Student: The target is the T6SS immunity protein Tdi1 C-terminal domain-containing protein from Alphaproteobacteria.

Target sequence: MFETFRQNFPIESRAPTDGNPLLNTRIPGLNELLDSFGGASFKQGLYRIIRAQDLAAWNARVNLGFPEAAGRITCFGYDWQGTAFAVDSERLEEGQPGVLMFEPGTGEILEIPANIETFHDALVIENPDAALTANIYVEDWLASGGAQPAYDQCIGYKKPLFLGGEDDISNQELTDLEVYWHIMGQVMAKVKGLPPGTPVDLKGS

Starting nanobody: DVQLVESGGGLVQPGGSLRLSCAASESIIRGRSMAWYRQGPGEQRELVAVINPFGIPSYADSVKGRFTISRDNAKNMVYLLMSNLRPEDTAVYYCNRYNGGPWGQGTQVTVSS

The predicted pose of the binder on its target:
């Protein structure tokens, strides 16, 4: 499993592990993914795979910002902007749990038409711009001399898009991943209580 | 400097159909969920339909089964096919990113019995 991913996404660095036992989940592909690639960074920080030791923290982080996902997801990876990817216990793609994408800068939860296997062995290779926003990272951020995020960093929005921030690199900065998710989660919680407005409708669907 | 252009609106009889188009700059649309909104006379702007970068749609309950959102990423276009139109669908229709951004002028849809 993951042979095409391994060929197209060579490991560039790996965060240290604490040597704790590997996960023994029943989630298809997750144990192998984290055993093979846990803590790895790919393509100058475009994509990172979560260390097994960090899963509980990642799940809690995403659930704080997106409480509607509580008890439903297990994270496995994140992109250069800190967007999290998780398996969804409530949806199937080709007979396996489907992937959800959680974007803290936009406040979106997106269904991805893939499972863990097809996400890695097909989708991120065939359509990296949709899956990982690769074109913006390469052509805008890196081309402008933007810093590559370390494992615990991302390129976050200074003003979130759901508050009318521009989707432009002038509104982006290298930031601590945990701080970014915490702040965006708090801001999302505040705006969900506001009446519907022109830039964002935060009450309802 | 025009970032969003809606078109395809017009006057139509109840039960009729229209296809709205949205030409978006790449800086607005690339890698983003796109949406159609509408604003009726004296009403707040409301979400009508959303389409994610993979082409998976969702709809407001009031339009489910009648409206179809689609996108063409190669052309930076978003579409709204409206079928079985009703007088309550009369509104100015806007496209934008799902969580906001700059607004275009919109396109007027009028359903007159």
């Amino acid at each position: 499993m993951f042979e095409t991913f391994r060929q197209n996404f060579p490991i560039e660095s790996r965060a240290p592990t604490d040597g704790n036992p590997l996960l023994n989940t029943r989630i298809p592909g997750l144990n192998e993914l984290l055993d093979s690639f846990g803590g790895a960074s790919f393509k100058q920080g475009l994509y990172r795979i979560i260390r097994a030791q960090d899963l509980a923290a990642w799940n809690a982080r995403v659930n704080l910002g997106f409480p509607e996902a509580a008890g439903r997801i297990t994270c496995f990876g994140y992109d250069w902007q800190g967007t999290a990817f998780a398996v969804d216990s409530e949806r199937l793609e080709e007979g396996q749990p489907g992937v959800l994408m959680f974007e803290p800068g936009t406040g979106e939860i997106l269904e991805i038409p893939a499972n863990i296997e097809t996400f890695h062995d097909a989708l991120v290779i065939e359509n990296p711009d949709a899956a990982l926003t690769a074109n913006i990272y390469v052509e805008d951020w890196l081309a402008s001399g933007g810093a590559q995020p370390a494992y615990d960093q991302c390129i976050g929005y200074k003003k979130p898009l759901f508050l009318g921030g521009e989707d432009d690199i002038s509104n982006q900065e290298l930031t601590d991943l945990e701080v970014y998710w915490h702040i965006m989660g708090q801001v999302m919680a505040k705006v969900k209580g506001l009446p519907p407005g022109t830039p964002v409708d935060l009450k309802g669907s | 400097d025009v970032q969003l252009v809606e078109s395809g609106g017009g006057l139509v009889q109840p039960g009729g159909s229209l296809r709205l188009s949205c030409a978006a700059s790449e800086s607005i649309i690339r890698g983003r969920s796109m949406a159609w909104y509408r604003q009726g006379p004296g009403e707040q702007r409301e979400l009508v339909a959303v389409i994610n970068p993979f082409g998976i749609p969702s709809y407001a309950d009031s339009v489910k089964g009648r409206f179809t959102i689609s996108r063409d990423n190669a052309k930076n276009m978003v579409y709204l096919l409206m079928s079985n139109l009703r007088p309550e669908d009369t509104a100015v229709y806007y496209c934008n990113r799902y969580n906001g951004g700059p607004w275009g002028q919109g396109t007027q849809v009028t359903v007159s019995s």

Tutor: All structures and binding effects here are computed predictions, not laboratory measurements.

Student: Numbering each chain sequentially, the nanobody's R30 in CDR1 lies against target N135 and I136 and forms salt bridges with E139 and D140. Is R30->S a stronger binder than the start?

Tutor: Yes, it is predicted to be stronger, and it becomes the template. Serine gives up the salt bridges but hydrogen-bonds to N135 and still touches I136. The nanobody shifts, and its E26 also bonds to N135, though close to the like-charged E139. The gain may reflect this repositioning more than serine itself.

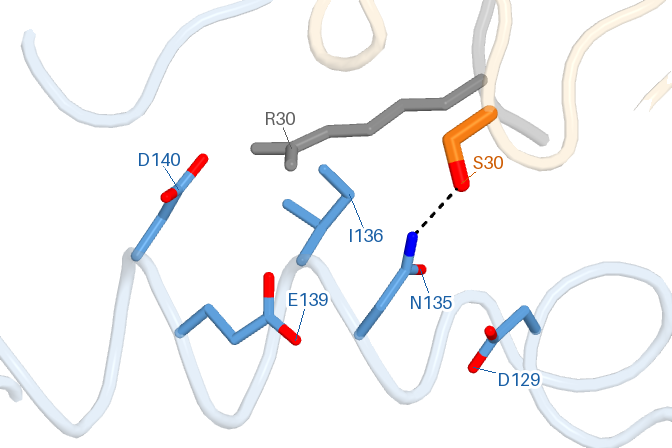
R30->S near target N135, I136, E139 and D140, with the old side chain gray, the new one orange and target residues blue. These views use one predicted model apiece and draw its polar contacts as dashes; the text counts only contacts that most of the models share.

Student: In CDR3, N99 rests against target T106, E108 and L161. Does N99->F strengthen or weaken the complex?

Tutor: It strengthens the modelled complex, so we keep it. Phenylalanine touches T106 and L161, whose nonpolar surfaces probably suit a ring better than a polar amide. The binder moves again, losing E26's contacts and the salt bridge from its R32 to target E103.

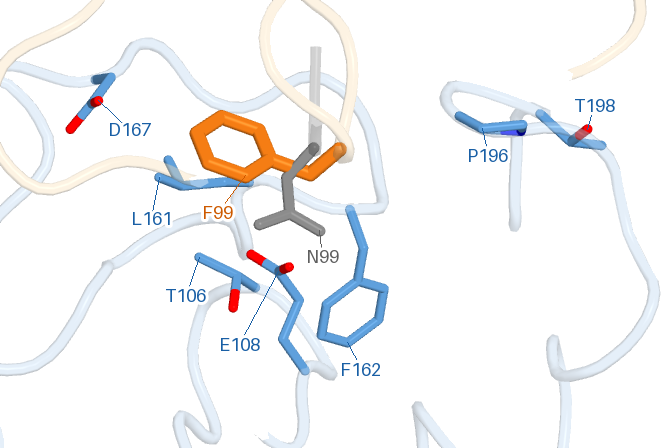
N99->F near target T106, E108, L161 and F162.

Student: Next come E26->P, F54->V and F99->V together. E26 has no steady contact, F54 in CDR2 nestles among target I112, P113, L123, A130 and A131, and F99 touches T106 and L161. What happens to affinity?

Tutor: Predicted affinity falls sharply. In a shifted pose, P26 makes no lasting contact, V54 no longer reaches A130 or A131, and V99 adds target E108 and F162. Valine may underfill the hydrophobic patch at 54, but the changes can't be judged separately.

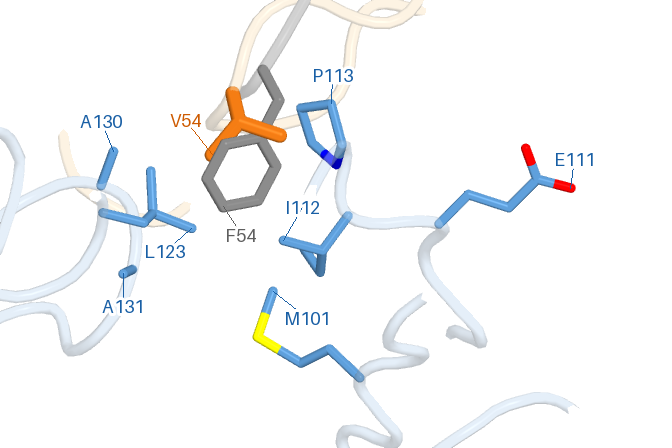
F54->V near target I112, P113, L123, A130 and A131.

Student: R32 in CDR1 hydrogen-bonds to target Y157 and forms a salt bridge with D167. Is R32->G a stronger binder than the template?

Tutor: No, it is predicted to be weaker. Glycine only grazes target E108, and the nanobody settles differently. Losing the long, positive side chain probably removes an anchor on this acidic surface.

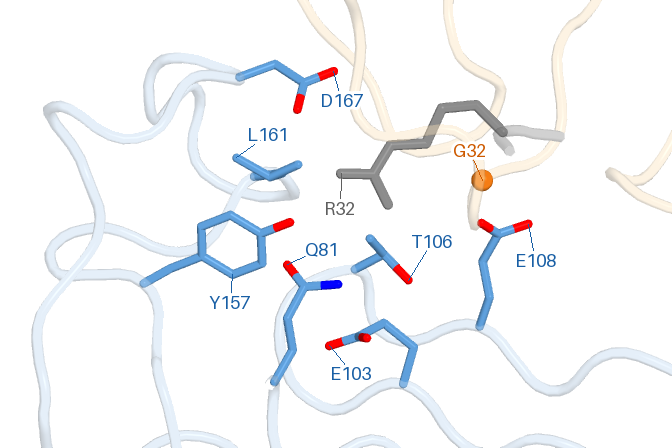
R32->G near target E103, E108, Y157 and D167.

Student: Take F54->L, Y98->F and F99->L together. F54 occupies the patch around target L123, Y98 leans on E108, and F99 on T106 and L161. Does the complex strengthen or weaken?

Tutor: The prediction weakens greatly, with no reliable binding arrangement and so no new contacts to interpret. Two aromatic rings and a hydroxyl go at once, and any of those losses could matter.

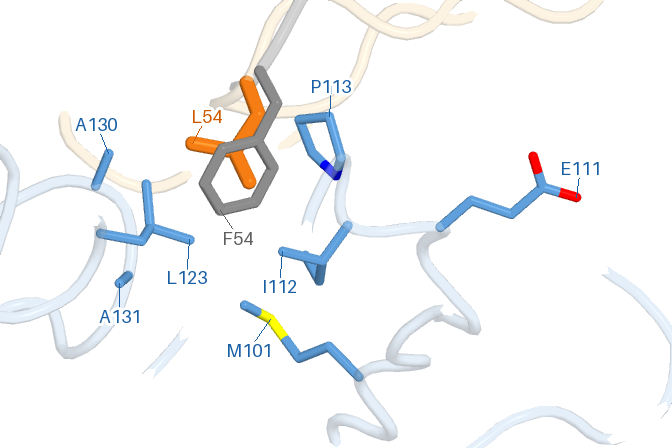
F54->L near target I112, P113, L123, A130 and A131.

Student: G31 in CDR1 has no stable contact with the target. What does G31->A do to affinity?

Tutor: It raises predicted affinity, and this mutant becomes the template. The new methyl group meets target T133. The binder's N-terminal D1 also engages target E166, D167 and D168, while Y98 loosens from E108. Alanine plausibly fills a small gap and may steady the loop.

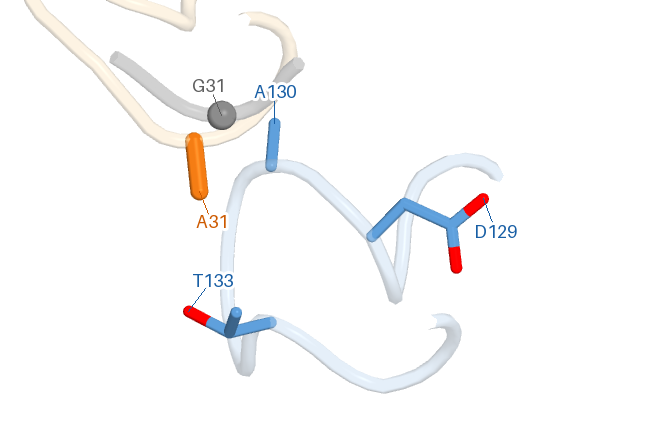
G31->A near target D129, A130 and T133.

Student: R32 still bonds to target Y157 and D167. Is R32->L a stronger binder?

Tutor: No, it is predicted to be far weaker, and no convincing complex emerges. Leucine offers bulk but neither charge nor side-chain hydrogen bonds. Taken with glycine, this suggests that the site needs arginine's polar tip. A greasy group beside the target's acids may be worse than an empty space.

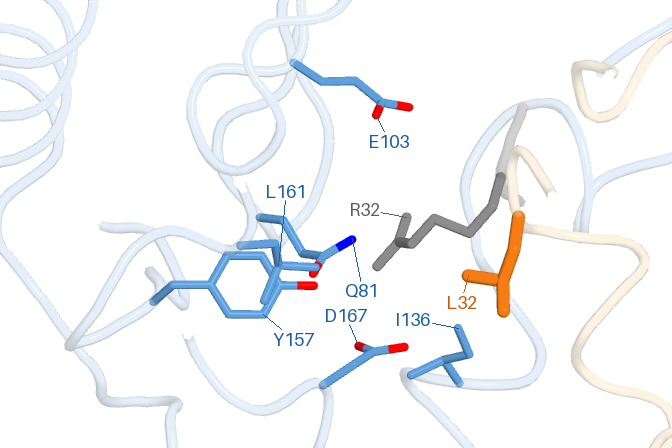
R32->L near target E103, Y157 and D167.

Student: Now consider S30->R, S58->T and Y98->T. S30 only brushes target D129, A130 and N135, S58 in CDR2 has no steady partner, and Y98 skims E108. Do they strengthen or weaken the complex?

Tutor: Together they strengthen it in the prediction, and all three are carried forward. R30 now forms a salt bridge with target D129, a different partner from those it had at the start. T98 hydrogen-bonds to E108 as the binder's S33 lets go of it, and T58 makes no steady contact. The backbone of binder S27 also bonds to target N135. The new polar pairings may explain the gain, but no single change can take the credit.

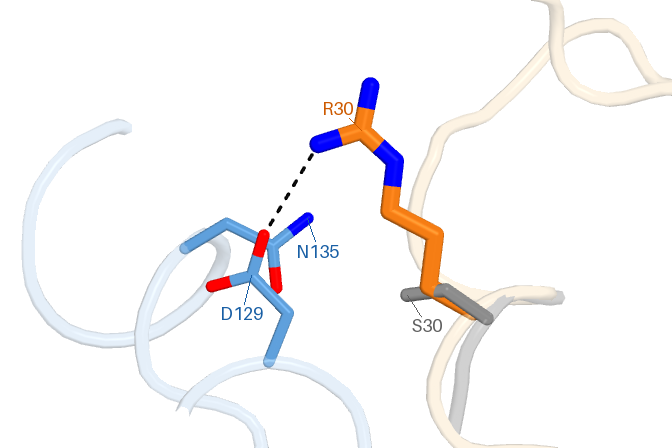
S30->R near target D129 and N135.

Student: F54 still sits among target I112, P113, L123, A130 and A131. What does F54->R alone do to affinity?

Tutor: It greatly reduces predicted affinity, leaving no trustworthy pose. That patch is nonpolar, so burying a charge there probably costs hydration without supplying a partner.

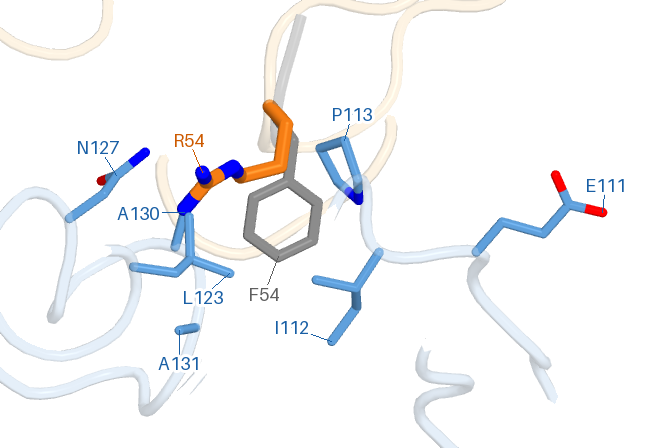
F54->R laid onto the earlier design's pose, near target I112, P113, L123 and A130.

Student: Next door, P53 presses against target L110 and A130. Is P53->S a stronger binder?

Tutor: No, the expected binding is much weaker. Serine hardly reaches either residue, and the nanobody slides. R30 pairs with target D167, while D1 and S27 lose hydrogen bonds. Proline probably provides both a nonpolar contact and a stiff backbone that positions F54.

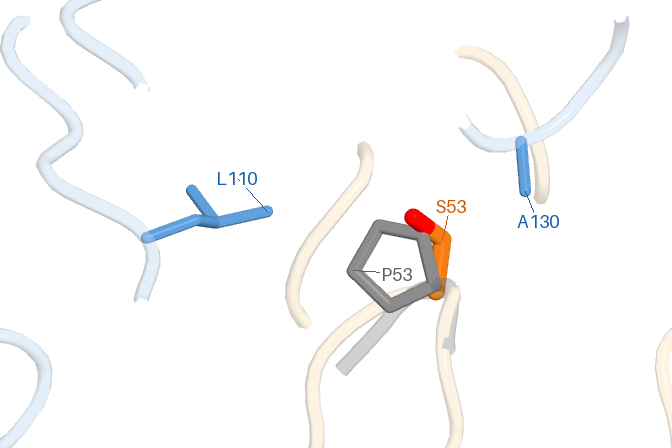
P53->S near target L110 and A130.

Student: What about P53->Y, R97->N and F99->R? P53 touches target L110 and A130, R97 in CDR3 forms a salt bridge with D167, and F99 lies on T106 and L161. Does the complex strengthen or weaken?

Tutor: It is predicted to weaken severely, and no dependable arrangement appears. The mutant replaces a compact proline with a bulky ring, removes a salt bridge and brings a charge to a nonpolar contact. Each could hurt, but their shares are unknown.

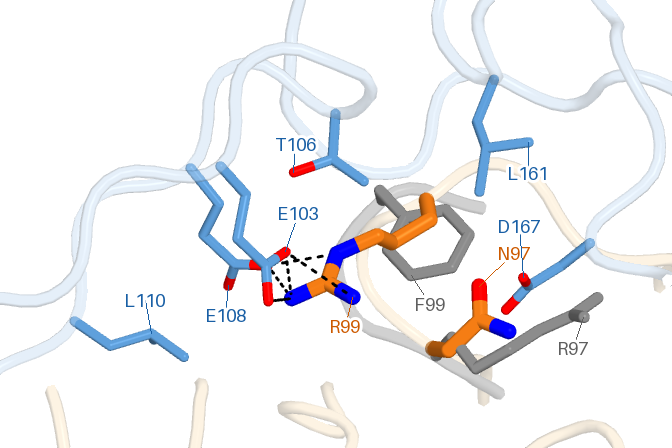
F99->R and R97->N near target T106, E108, L161 and D167.

Student: With P53 still against target L110 and A130, what does P53->E do to affinity?

Tutor: Predicted affinity drops steeply. Glutamate touches A130 but loses L110. The pose changes, bringing binder R32 to target D79, M101 and A130, while S27 releases N135. As with serine, losing proline's rigidity and nonpolar surface is the likely cause, and a negative charge may suit this acidic target poorly.

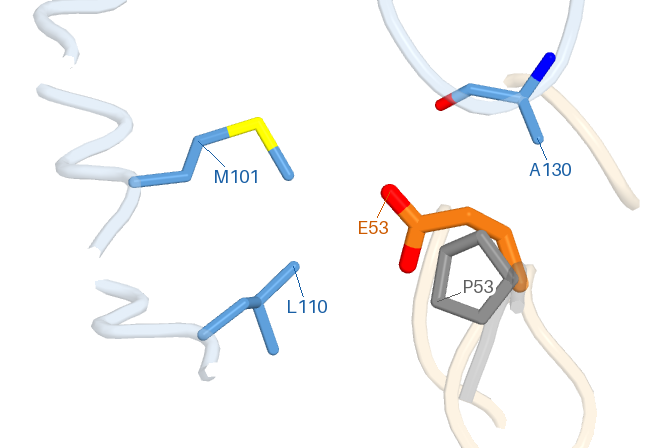
P53->E near target M101, L110 and A130.

Student: Back to F54, in its patch from target I112 to A131. Is F54->W a stronger binder?

Tutor: No, the two are predicted to be about equivalent, so the template keeps phenylalanine. Tryptophan retains I112, P113, L123 and A130 and trades A131 for L110, while binder N52 loses its hydrogen bond to the backbone of target E111. The patch seems to accept a larger aromatic, with gains and losses roughly cancelling.

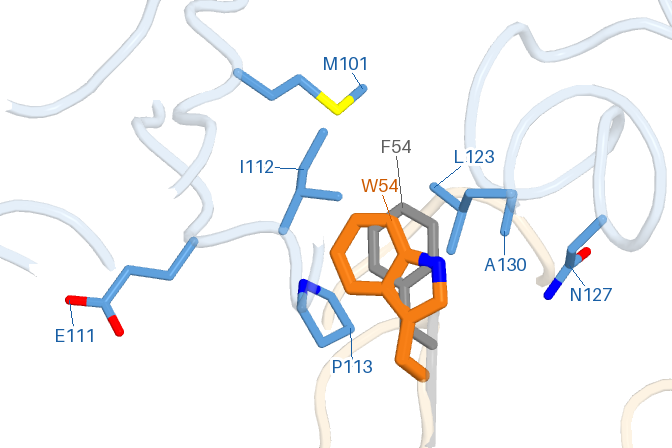
F54->W near target E111, I112, P113, L123 and A130.

Student: I56 in CDR2 rests on target P113. Does I56->V strengthen or weaken the complex?

Tutor: It weakens the computed complex. Valine still touches P113, and the backbone bond from binder S27 to target N135 disappears elsewhere. The shorter side chain may cover P113 less fully, but the contacts don't clearly explain the result.

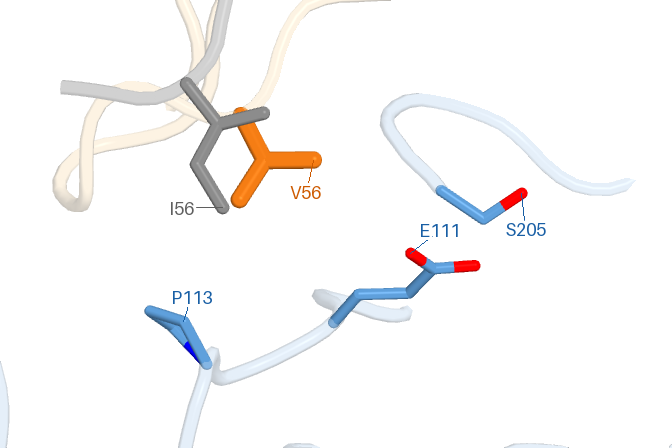
I56->V near target E111 and P113.

Student: Consider R30->Y, F54->Y and I56->F. R30 pairs with target D129, F54 fills the hydrophobic patch, and I56 touches P113. What do they do to affinity?

Tutor: They reduce predicted affinity greatly, and no credible pose remains. A lost salt bridge, a hydroxyl in a nonpolar patch or crowding near P113 could each contribute, and this mutant can't distinguish them.

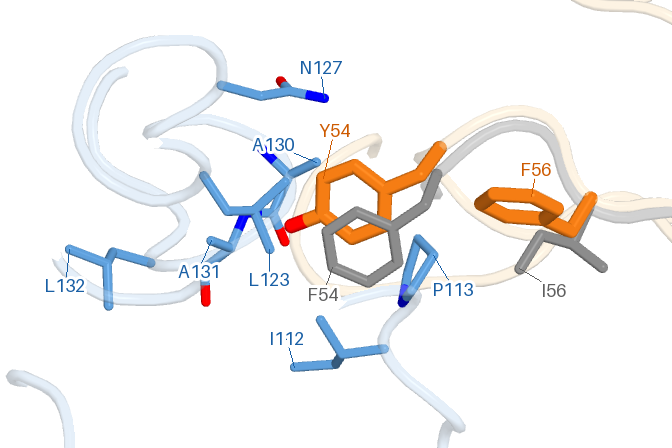
F54->Y and I56->F laid onto the earlier design's pose, near target I112, P113, L123 and A130.

Student: Which design comes out best overall?

Tutor: The one carrying G31->A, S58->T, Y98->T and N99->F, with position 30 back to arginine. It has a confidently modelled interface and is predicted to bind far better than the start.

Final sequence: DVQLVESGGGLVQPGGSLRLSCAASESIIRARSMAWYRQGPGEQRELVAVINPFGIPTYADSVKGRFTISRDNAKNMVYLLMSNLRPEDTAVYYCNRTFGGPWGQGTQVTVSS

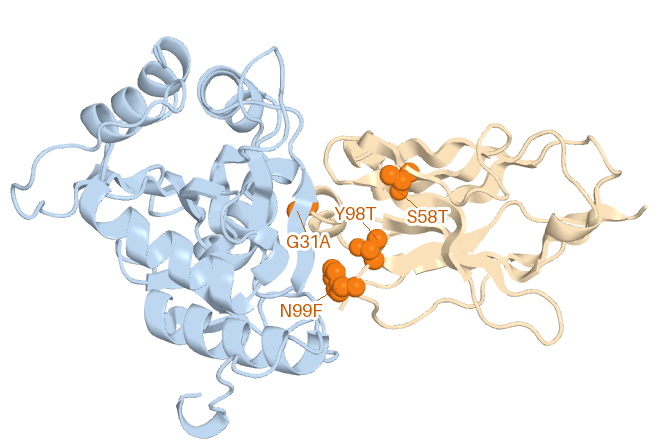
The final complex, with the target pale blue, the binder pale orange and side chains that differ from the start as orange spheres.

Student: So what does this target want from a binder?

Tutor: The predictions favor hydrophobic contacts supported by well-placed positive charges. In CDR2, they favor proline at 53 against target L110 and A130, phenylalanine or tryptophan at 54 in the patch around I112, P113 and L123, and isoleucine over valine at 56. Alanine at 31 suits target T133, and phenylalanine at 99 suits T106 and L161.

Binder R32 appears to be the main polar anchor, reaching target E103, Y157 and D167. The best design also pairs its R97 with D167, R30 with D129 and T98 with E108, though those pairings are never tested alone.

The predictions disfavor glycine or leucine at 32, polar or acidic replacements for proline at 53, and arginine at 54. They also suggest judging each side chain in its current pose, since arginine at 30 finds different partners as the rest of the binder changes.